User: The target is a DUF1772-domain-containing protein from Tremellales.

Target sequence: MSLVLSPTTIKVVSFLAPTLSLTTSASILGYTFFISPLIISTTSDSASKGLAQLRPFFEGGKYIFPPSSVICTALWSVLAYSSPLHRTAYSIAAAGAFGILPFTSLYMIPVTNNKLLDLDDAAKRGDVTVDAKKEQVQALMETFGKQNLVRGGMFLVGGLVGLWSLLG

Starting minibinder: MTKEEAIKLIKKDAENDKEFVKEFKEIVPKKFMPDGKPSPYLTAVFDLILLLIDSEAEKEIEEIKK

Here is the predicted structure of the unmutated complex.
Amino acid sequence: MSLVLSPTTIKVVSFLAPTLSLTTSASILGYTFFISPLIISTTSDSASKGLAQLRPFFEGGKYIFPPSSVICTALWSVLAYSSPLHRTAYSIAAAGAFGILPFTSLYMIPVTNNKLLDLDDAAKRGDVTVDAKKEQVQALMETFGKQNLVRGGMFLVGGLVGLWSLLG
Amino acid sequence: MTKEEAIKLIKKDAENDKEFVKEFKEIVPKKFMPDGKPSPYLTAVFDLILLLIDSEAEKEIEEIKK
Repeated sequence: MSLVLSPTTIKVVSFLAPTLSLTTSASILGYTFFISPLIISTTSDSASKGLAQLRPFFEGGKYIFPPSSVICTALWSVLAYSSPLHRTAYSIAAAGAFGILPFTSLYMIPVTNNKLLDLDDAAKRGDVTVDAKKEQVQALMETFGKQNLVRGGMFLVGGLVGLWSLLG
Repeated sequence: MTKEEAIKLIKKDAENDKEFVKEFKEIVPKKFMPDGKPSPYLTAVFDLILLLIDSEAEKEIEEIKK
């Protein structure tokens, strides 16, 4: 594999790395700011409904956020390798993109996401006690929203650091 | 270097870079997708990268022909 890329490809990478980092981070953060409050409000009326509304975000996100993380990590890493002057900034951007993978797999999933999915599974099996647990469900949803804010924030800050360095 | 030589070099570089991207496009779904297959999102991103490489190469070629 060649370690040297053409000036054309460096230009394309320089455009896409910040664009994908910022659009992906905005998508992650959009859940916390706009979707989470609506789902938590729904859960006040019915925990079963709130859980059912949440599940598509978990199922859809696994096809978008991990591949975006990998692509952005690769794009910023190419820039870091190719630019000694800006290497630190591009490495920070790569770390911000990459970091969501272990943060999600090692922290969010075992601490929060699996509990919400187990509750949705129980509700779908007809377990009527799930609606009696609406405060517990809301607390987990609030925790997920905060964790999601952290992972989207890492991606965003890394992307902004990288973009600012591309402009200088 | 002649205009013809510069154009040939730009085309060769673009094809080499696209081959690198195509290798990555094959690897990423196998490693990072739940079903090992490209999603519409992932397909669109890789196709955009390939398209932009061609577009920039063509712009460079047109600049040389002026």

Expert: The structures and effects described here are predictions from a structural model, and none is verified by measurement.

User: Does phenylalanine in place of the binder's Asp17 hurt binding?

Expert: Yes, it hurts predicted binding. Asp17, in the first helix, hydrogen-bonds to the target's Ser6 and Thr9, and the mutant cannot be placed reliably on the target. A phenyl ring cannot accept those bonds, which probably explains the loss. The starting design remains the baseline.

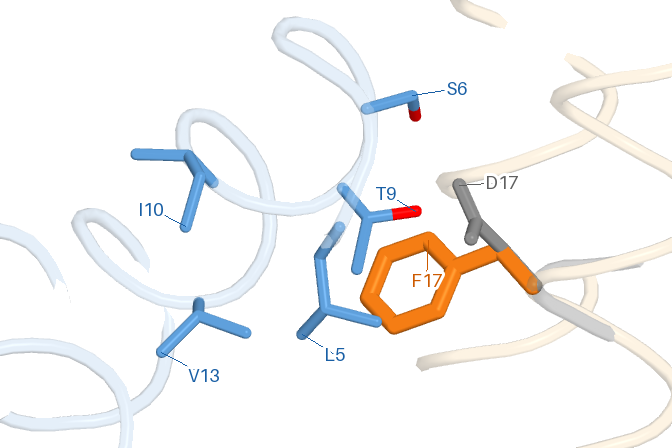
Phenylalanine replacing Asp17, overlaid on the earlier pose near Ser6 and Thr9, with the old side chain gray, the new one orange and target residues blue. Each close-up shows one of several predicted models, with close polar atoms joined by dashes; some don't hold up in repeat predictions, and the text doesn't count them.

User: Does alanine in place of Pro29 give the target a stronger partner?

Expert: Yes, a far stronger one is predicted, and it becomes the baseline. Neither residue makes lasting contact with the target. However, the binder's Phe24 gains the target's Val70 and Ile71, and its Val28 gains Pro67, while its Leu42 leaves Ile71. Proline disrupts helical hydrogen bonding, so alanine may let the first helix settle better against the target.

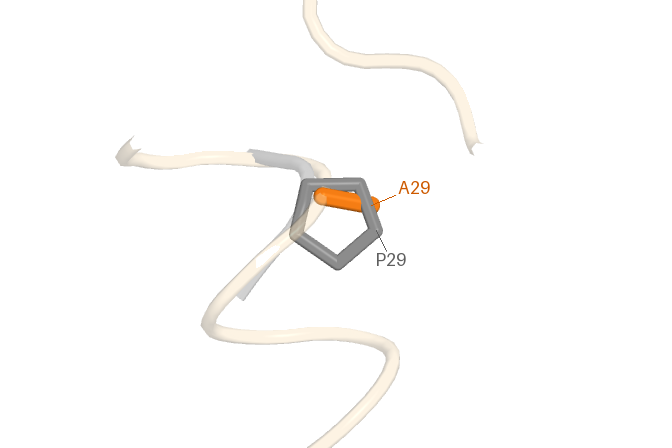
Alanine replacing Pro29, with no target residue near enough to show.

User: Is methionine in place of Phe24 a downgrade from that baseline?

Expert: Yes, a large predicted downgrade. Phe24, in the first helix, rests against the target's Val70, Ile71 and Ala74, whereas the mutant has no dependable binding pose. That nonpolar patch seems to suit a broad, rigid ring better than a flexible chain. The phenylalanine stays.

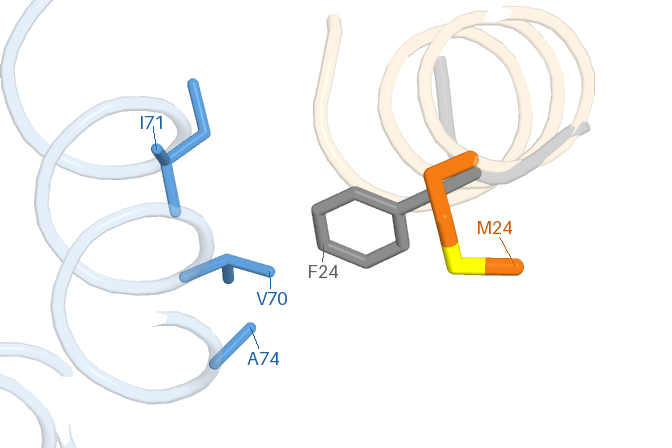
Methionine replacing Phe24, beside the target's Val70, Ile71 and Ala74.

User: Is leucine in place of Phe32 a favourable change?

Expert: No, it is predicted to be strongly unfavourable and is dropped. Both side chains touch the target's Val70 from the first helix, but in the mutant the binder's Phe24 loses the target's Ile71. That small difference does not readily explain so large a drop.

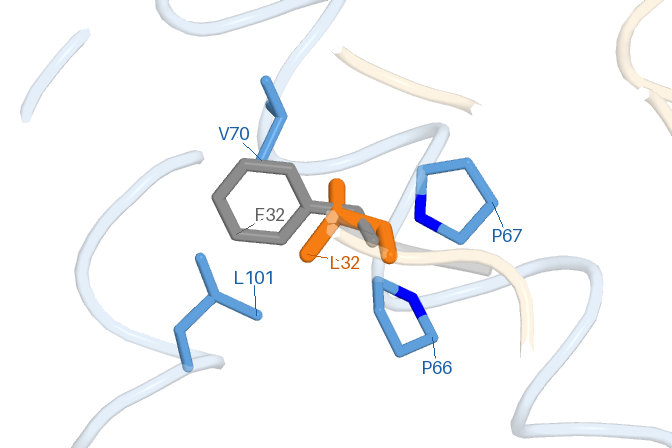
Leucine replacing Phe32, near the target's Pro66, Pro67 and Val70.

User: Does valine in place of Ile53 weaken binding?

Expert: Yes, modelled binding is weaker, so isoleucine stays. From the second helix, Ile53 reaches the target's Thr9 and Val12. Valine, one carbon smaller, reaches only Val12, and the binder's Asp17 also loses the target's Leu5. The extra carbon apparently helps fill this part of the interface.

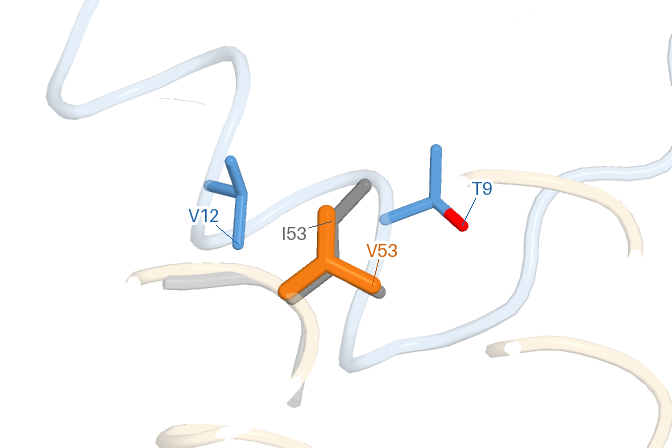
Valine replacing Ile53, beside the target's Thr9 and Val12.

User: Would glutamine in place of Glu56 make a stronger partner?

Expert: Yes, a stronger one in the predictions, and it becomes the baseline, with Ala29 retained. Glu56, in the second helix, lies against the target's Thr8 and Lys11 and forms a salt bridge with the lysine. Glutamine gives up that bridge, keeps both neighbours and adds the target's Val12. A neutral amide may be easier to bury beside that nonpolar residue.

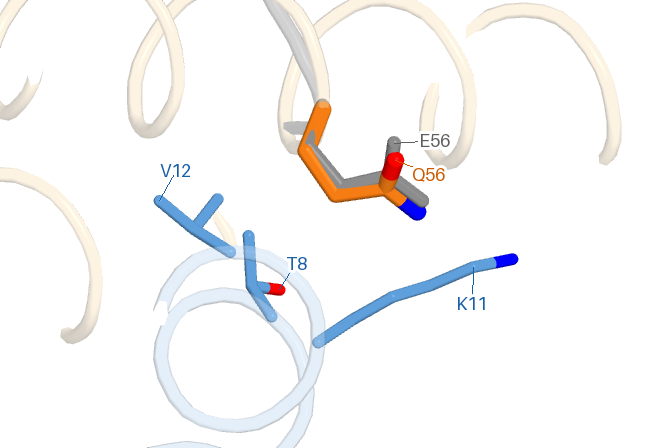
Glutamine replacing Glu56, beside the target's Thr8, Lys11 and Val12.

User: Should glutamate in place of Asp35 count as a downgrade?

Expert: No, it is essentially a lateral move in the model, and the baseline stands. Asp35, in the loop between the helices, only grazes the target's Tyr63, and glutamate holds no consistent contact. Exchanging one acid for another at the fringe probably matters little.

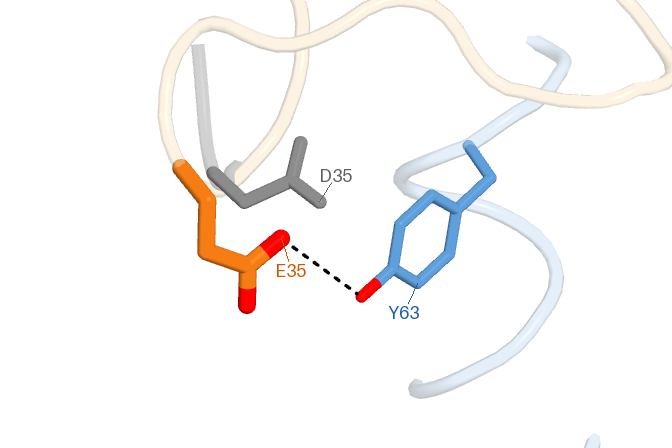
Glutamate replacing Asp35, near the target's Tyr63.

User: Is glutamate in place of Asp17 favourable for binding?

Expert: No, it is predicted to be very unfavourable, so aspartate stays. Glutamate still hydrogen-bonds to the target's Ser6 and Thr9, but lacks aspartate's bond to the Ser6 backbone and its contact with Leu5. The binder's Asp13, Ile53 and Glu60 lose packing against the target's Ser6, Thr9 and Thr8, respectively, although Gln56 gains a hydrogen bond to the target's Lys11. With the charge unchanged, the extra length is the likely problem.

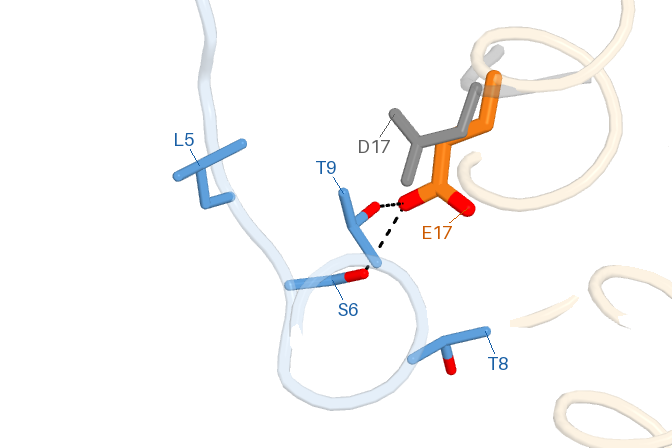
Glutamate replacing Asp17, near the target's Leu5, Ser6 and Thr9.

User: Does arginine in place of Gln56 hurt binding?

Expert: Yes, it is expected to hurt, and glutamine stays. Arginine touches the same target residues, Thr8, Lys11 and Val12, but brings a positive charge close to Lys11. Repulsion is a plausible cause, and the neutral side chain fares better here than either charged one.

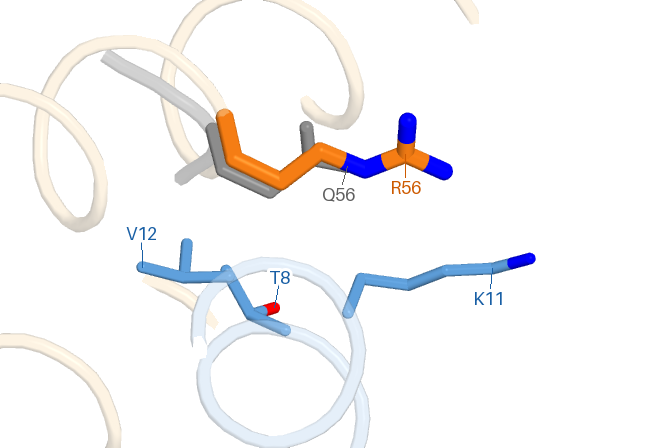
Arginine replacing Gln56, beside the target's Thr8, Lys11 and Val12.

User: Does lysine in place of Tyr41 give the target a stronger partner?

Expert: No, a far weaker one is predicted, and it is set aside. Tyr41, in the second helix, leans on the target's Ile64 and hydrogen-bonds to its Ser68. With lysine, the model finds no convincing pose. A flexible, charged chain is probably a poor substitute for a ring that offers both packing and a positioned hydroxyl.

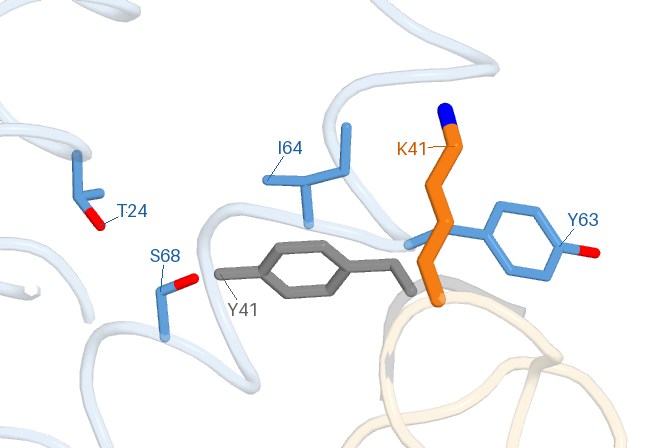
Lysine replacing Tyr41, overlaid on the earlier pose near the target's Ile64 and Ser68.

User: Is valine in place of Leu52 a downgrade?

Expert: Yes, a large computed downgrade, so leucine stays. Both touch the target's Val12, Phe15 and Leu16 from the second helix. Elsewhere, the binder's Asp17 loses the target's Leu5 and its bond to the Ser6 backbone, while the binder's Asp13 trades packing on Ser6 for a hydrogen bond. The shorter side chain may shift how the whole binder sits.

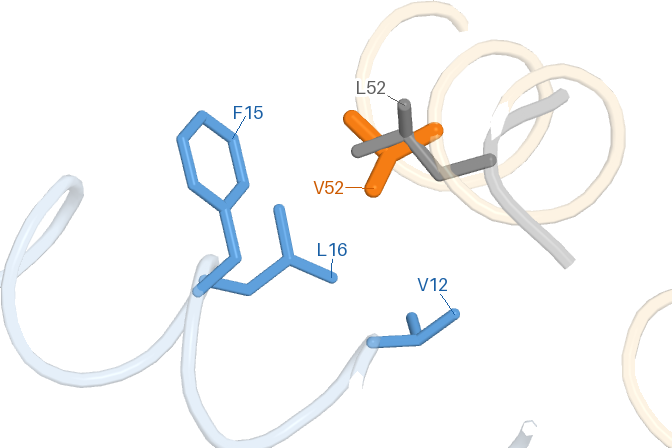
Valine replacing Leu52, beside the target's Val12, Phe15 and Leu16.

User: Is leucine in place of Ile49 a favourable substitution?

Expert: It is predicted to be neutral, and the baseline stands. Either residue meets the target's Leu16 from the second helix. The binder's Phe20 gains the target's Leu5 while its Leu52 loses Leu16, changes that may roughly cancel.

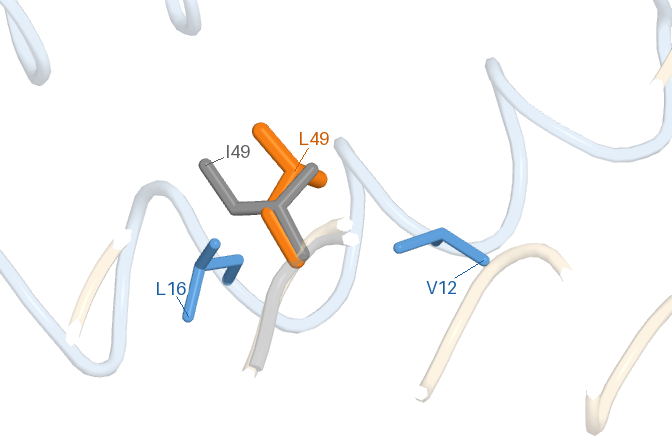
Leucine replacing Ile49, near the target's Val12 and Leu16.

User: Does methionine in place of Ile49 hurt binding?

Expert: No, predicted binding is essentially unchanged, so isoleucine remains. Methionine likewise touches just the target's Leu16. Nonpolar chains of about this size seem interchangeable here.

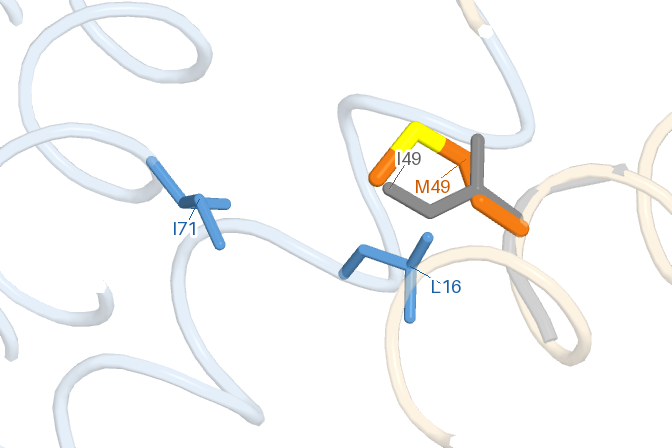
Methionine replacing Ile49, near the target's Leu16 and Ile71.

User: Does threonine in place of Asp13 make a stronger partner?

Expert: No, the modelled partner is much weaker and is not kept. Asp13, in the first helix, sits against the target's Ser6, which threonine only brushes. The binder's Asp17 also loses its hydrogen bonds to Ser6 and its contact with the target's Leu5, though Glu60 gains a bond to the target's Thr8 backbone. Asp13 may help hold Asp17's network in place.

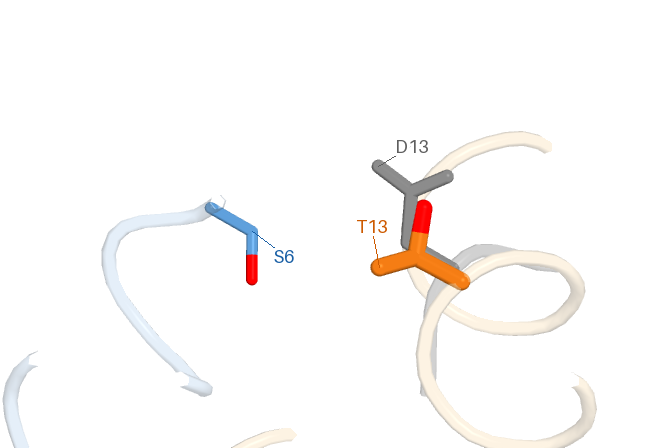
Threonine replacing Asp13, near the target's Ser6.

User: With Gln56 now in the baseline, is leucine in place of Phe32 a downgrade?

Expert: No, here the prediction is essentially a lateral move, and phenylalanine stays. As before, leucine keeps the target's Val70 while the binder's Phe24 loses Ile71. The contacts do not explain why the same substitution fares so differently, so the earlier penalty is uncertain or depends on context.

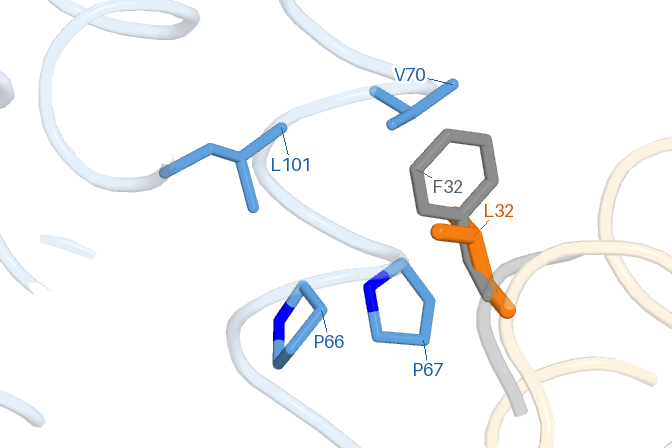
Leucine replacing Phe32 in the Gln56 design, near the target's Pro66, Pro67 and Val70.

User: Is tyrosine in place of Asp17 favourable?

Expert: No, it is predicted to be highly unfavourable, so aspartate stays. Aspartate fits against the target's Leu5, Ser6 and Thr9, while this mutant yields no trustworthy pose. Tyrosine can hydrogen-bond, but like phenylalanine and glutamate it is probably too long for this site.

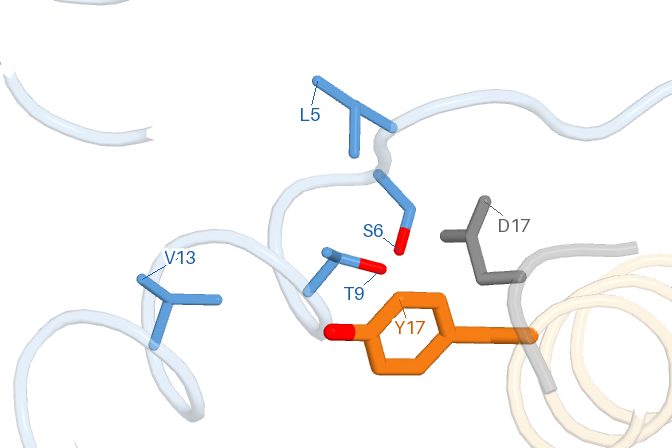
Tyrosine replacing Asp17, overlaid on the earlier pose near the target's Leu5, Ser6 and Thr9.

User: Does leucine in place of Tyr41 hurt binding?

Expert: Yes, it hurts predicted binding badly, and tyrosine stays. Leucine hardly reaches the target's Ile64 and cannot hydrogen-bond to Ser68. Together with the lysine result, this suggests a need for tyrosine's ring, its hydroxyl or both.

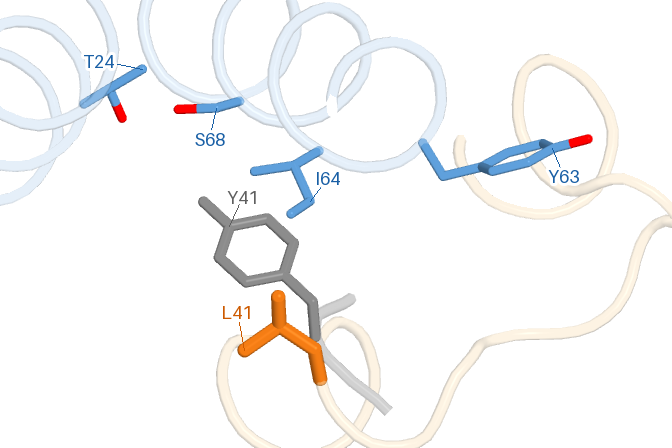
Leucine replacing Tyr41, near the target's Ile64 and Ser68.

User: Does phenylalanine in place of Ile49 give the target a stronger partner?

Expert: Yes, a stronger one is predicted, and it becomes the baseline. Isoleucine touches only the target's Leu16, while the ring also reaches Val12, Val13 and Leu75. The binder's Phe20 gains the target's Leu5, and its Val28 gains Ile71. The ring apparently fills nonpolar space that isoleucine, leucine and methionine leave open.

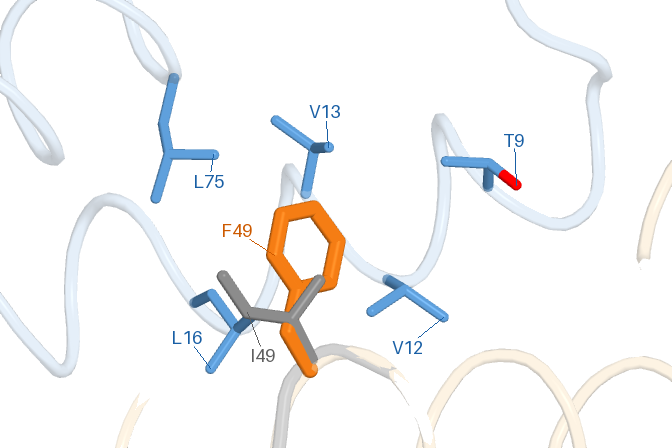
Phenylalanine replacing Ile49, among the target's Val12, Val13, Leu16 and Leu75.

User: Which design is best overall, and what does this target want from a binder?

Expert: The best carries Ala29, Phe49 and Gln56. It is predicted to bind far better than the start, with a confidently modelled interface.

Final sequence: MTKEEAIKLIKKDAENDKEFVKEFKEIVAKKFMPDGKPSPYLTAVFDLFLLLIDSQAEKEIEEIKK

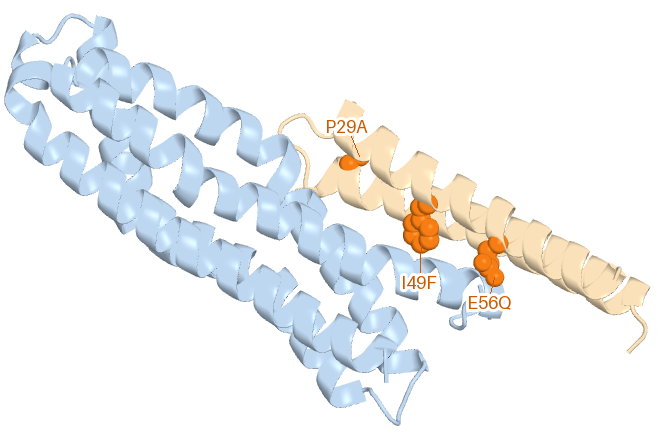
The final complex, with the target pale blue, the binder pale orange and the side chains that differ from the start as orange spheres.

The predictions favour generous nonpolar packing: binder Phe24 against the target's Ile71 and Ala74, and binder Phe49, Leu52 and Ile53 around the target's Val12 and Leu16. They also favour precise polar contacts, with binder Asp13 and Asp17 at the target's Ser6, and binder Tyr41 at its Ile64 and Ser68. Binder position 56 does best with neutral glutamine beside the target's Lys11, and position 29 with alanine, probably for the helix's sake. Position 35 tolerates either acid, while the evidence at 32 is mixed.

They argue against longer side chains at binder position 17, threonine at 13, losing the rings at 24 or 41, shrinking 52 or 53, and placing a positive charge at 56.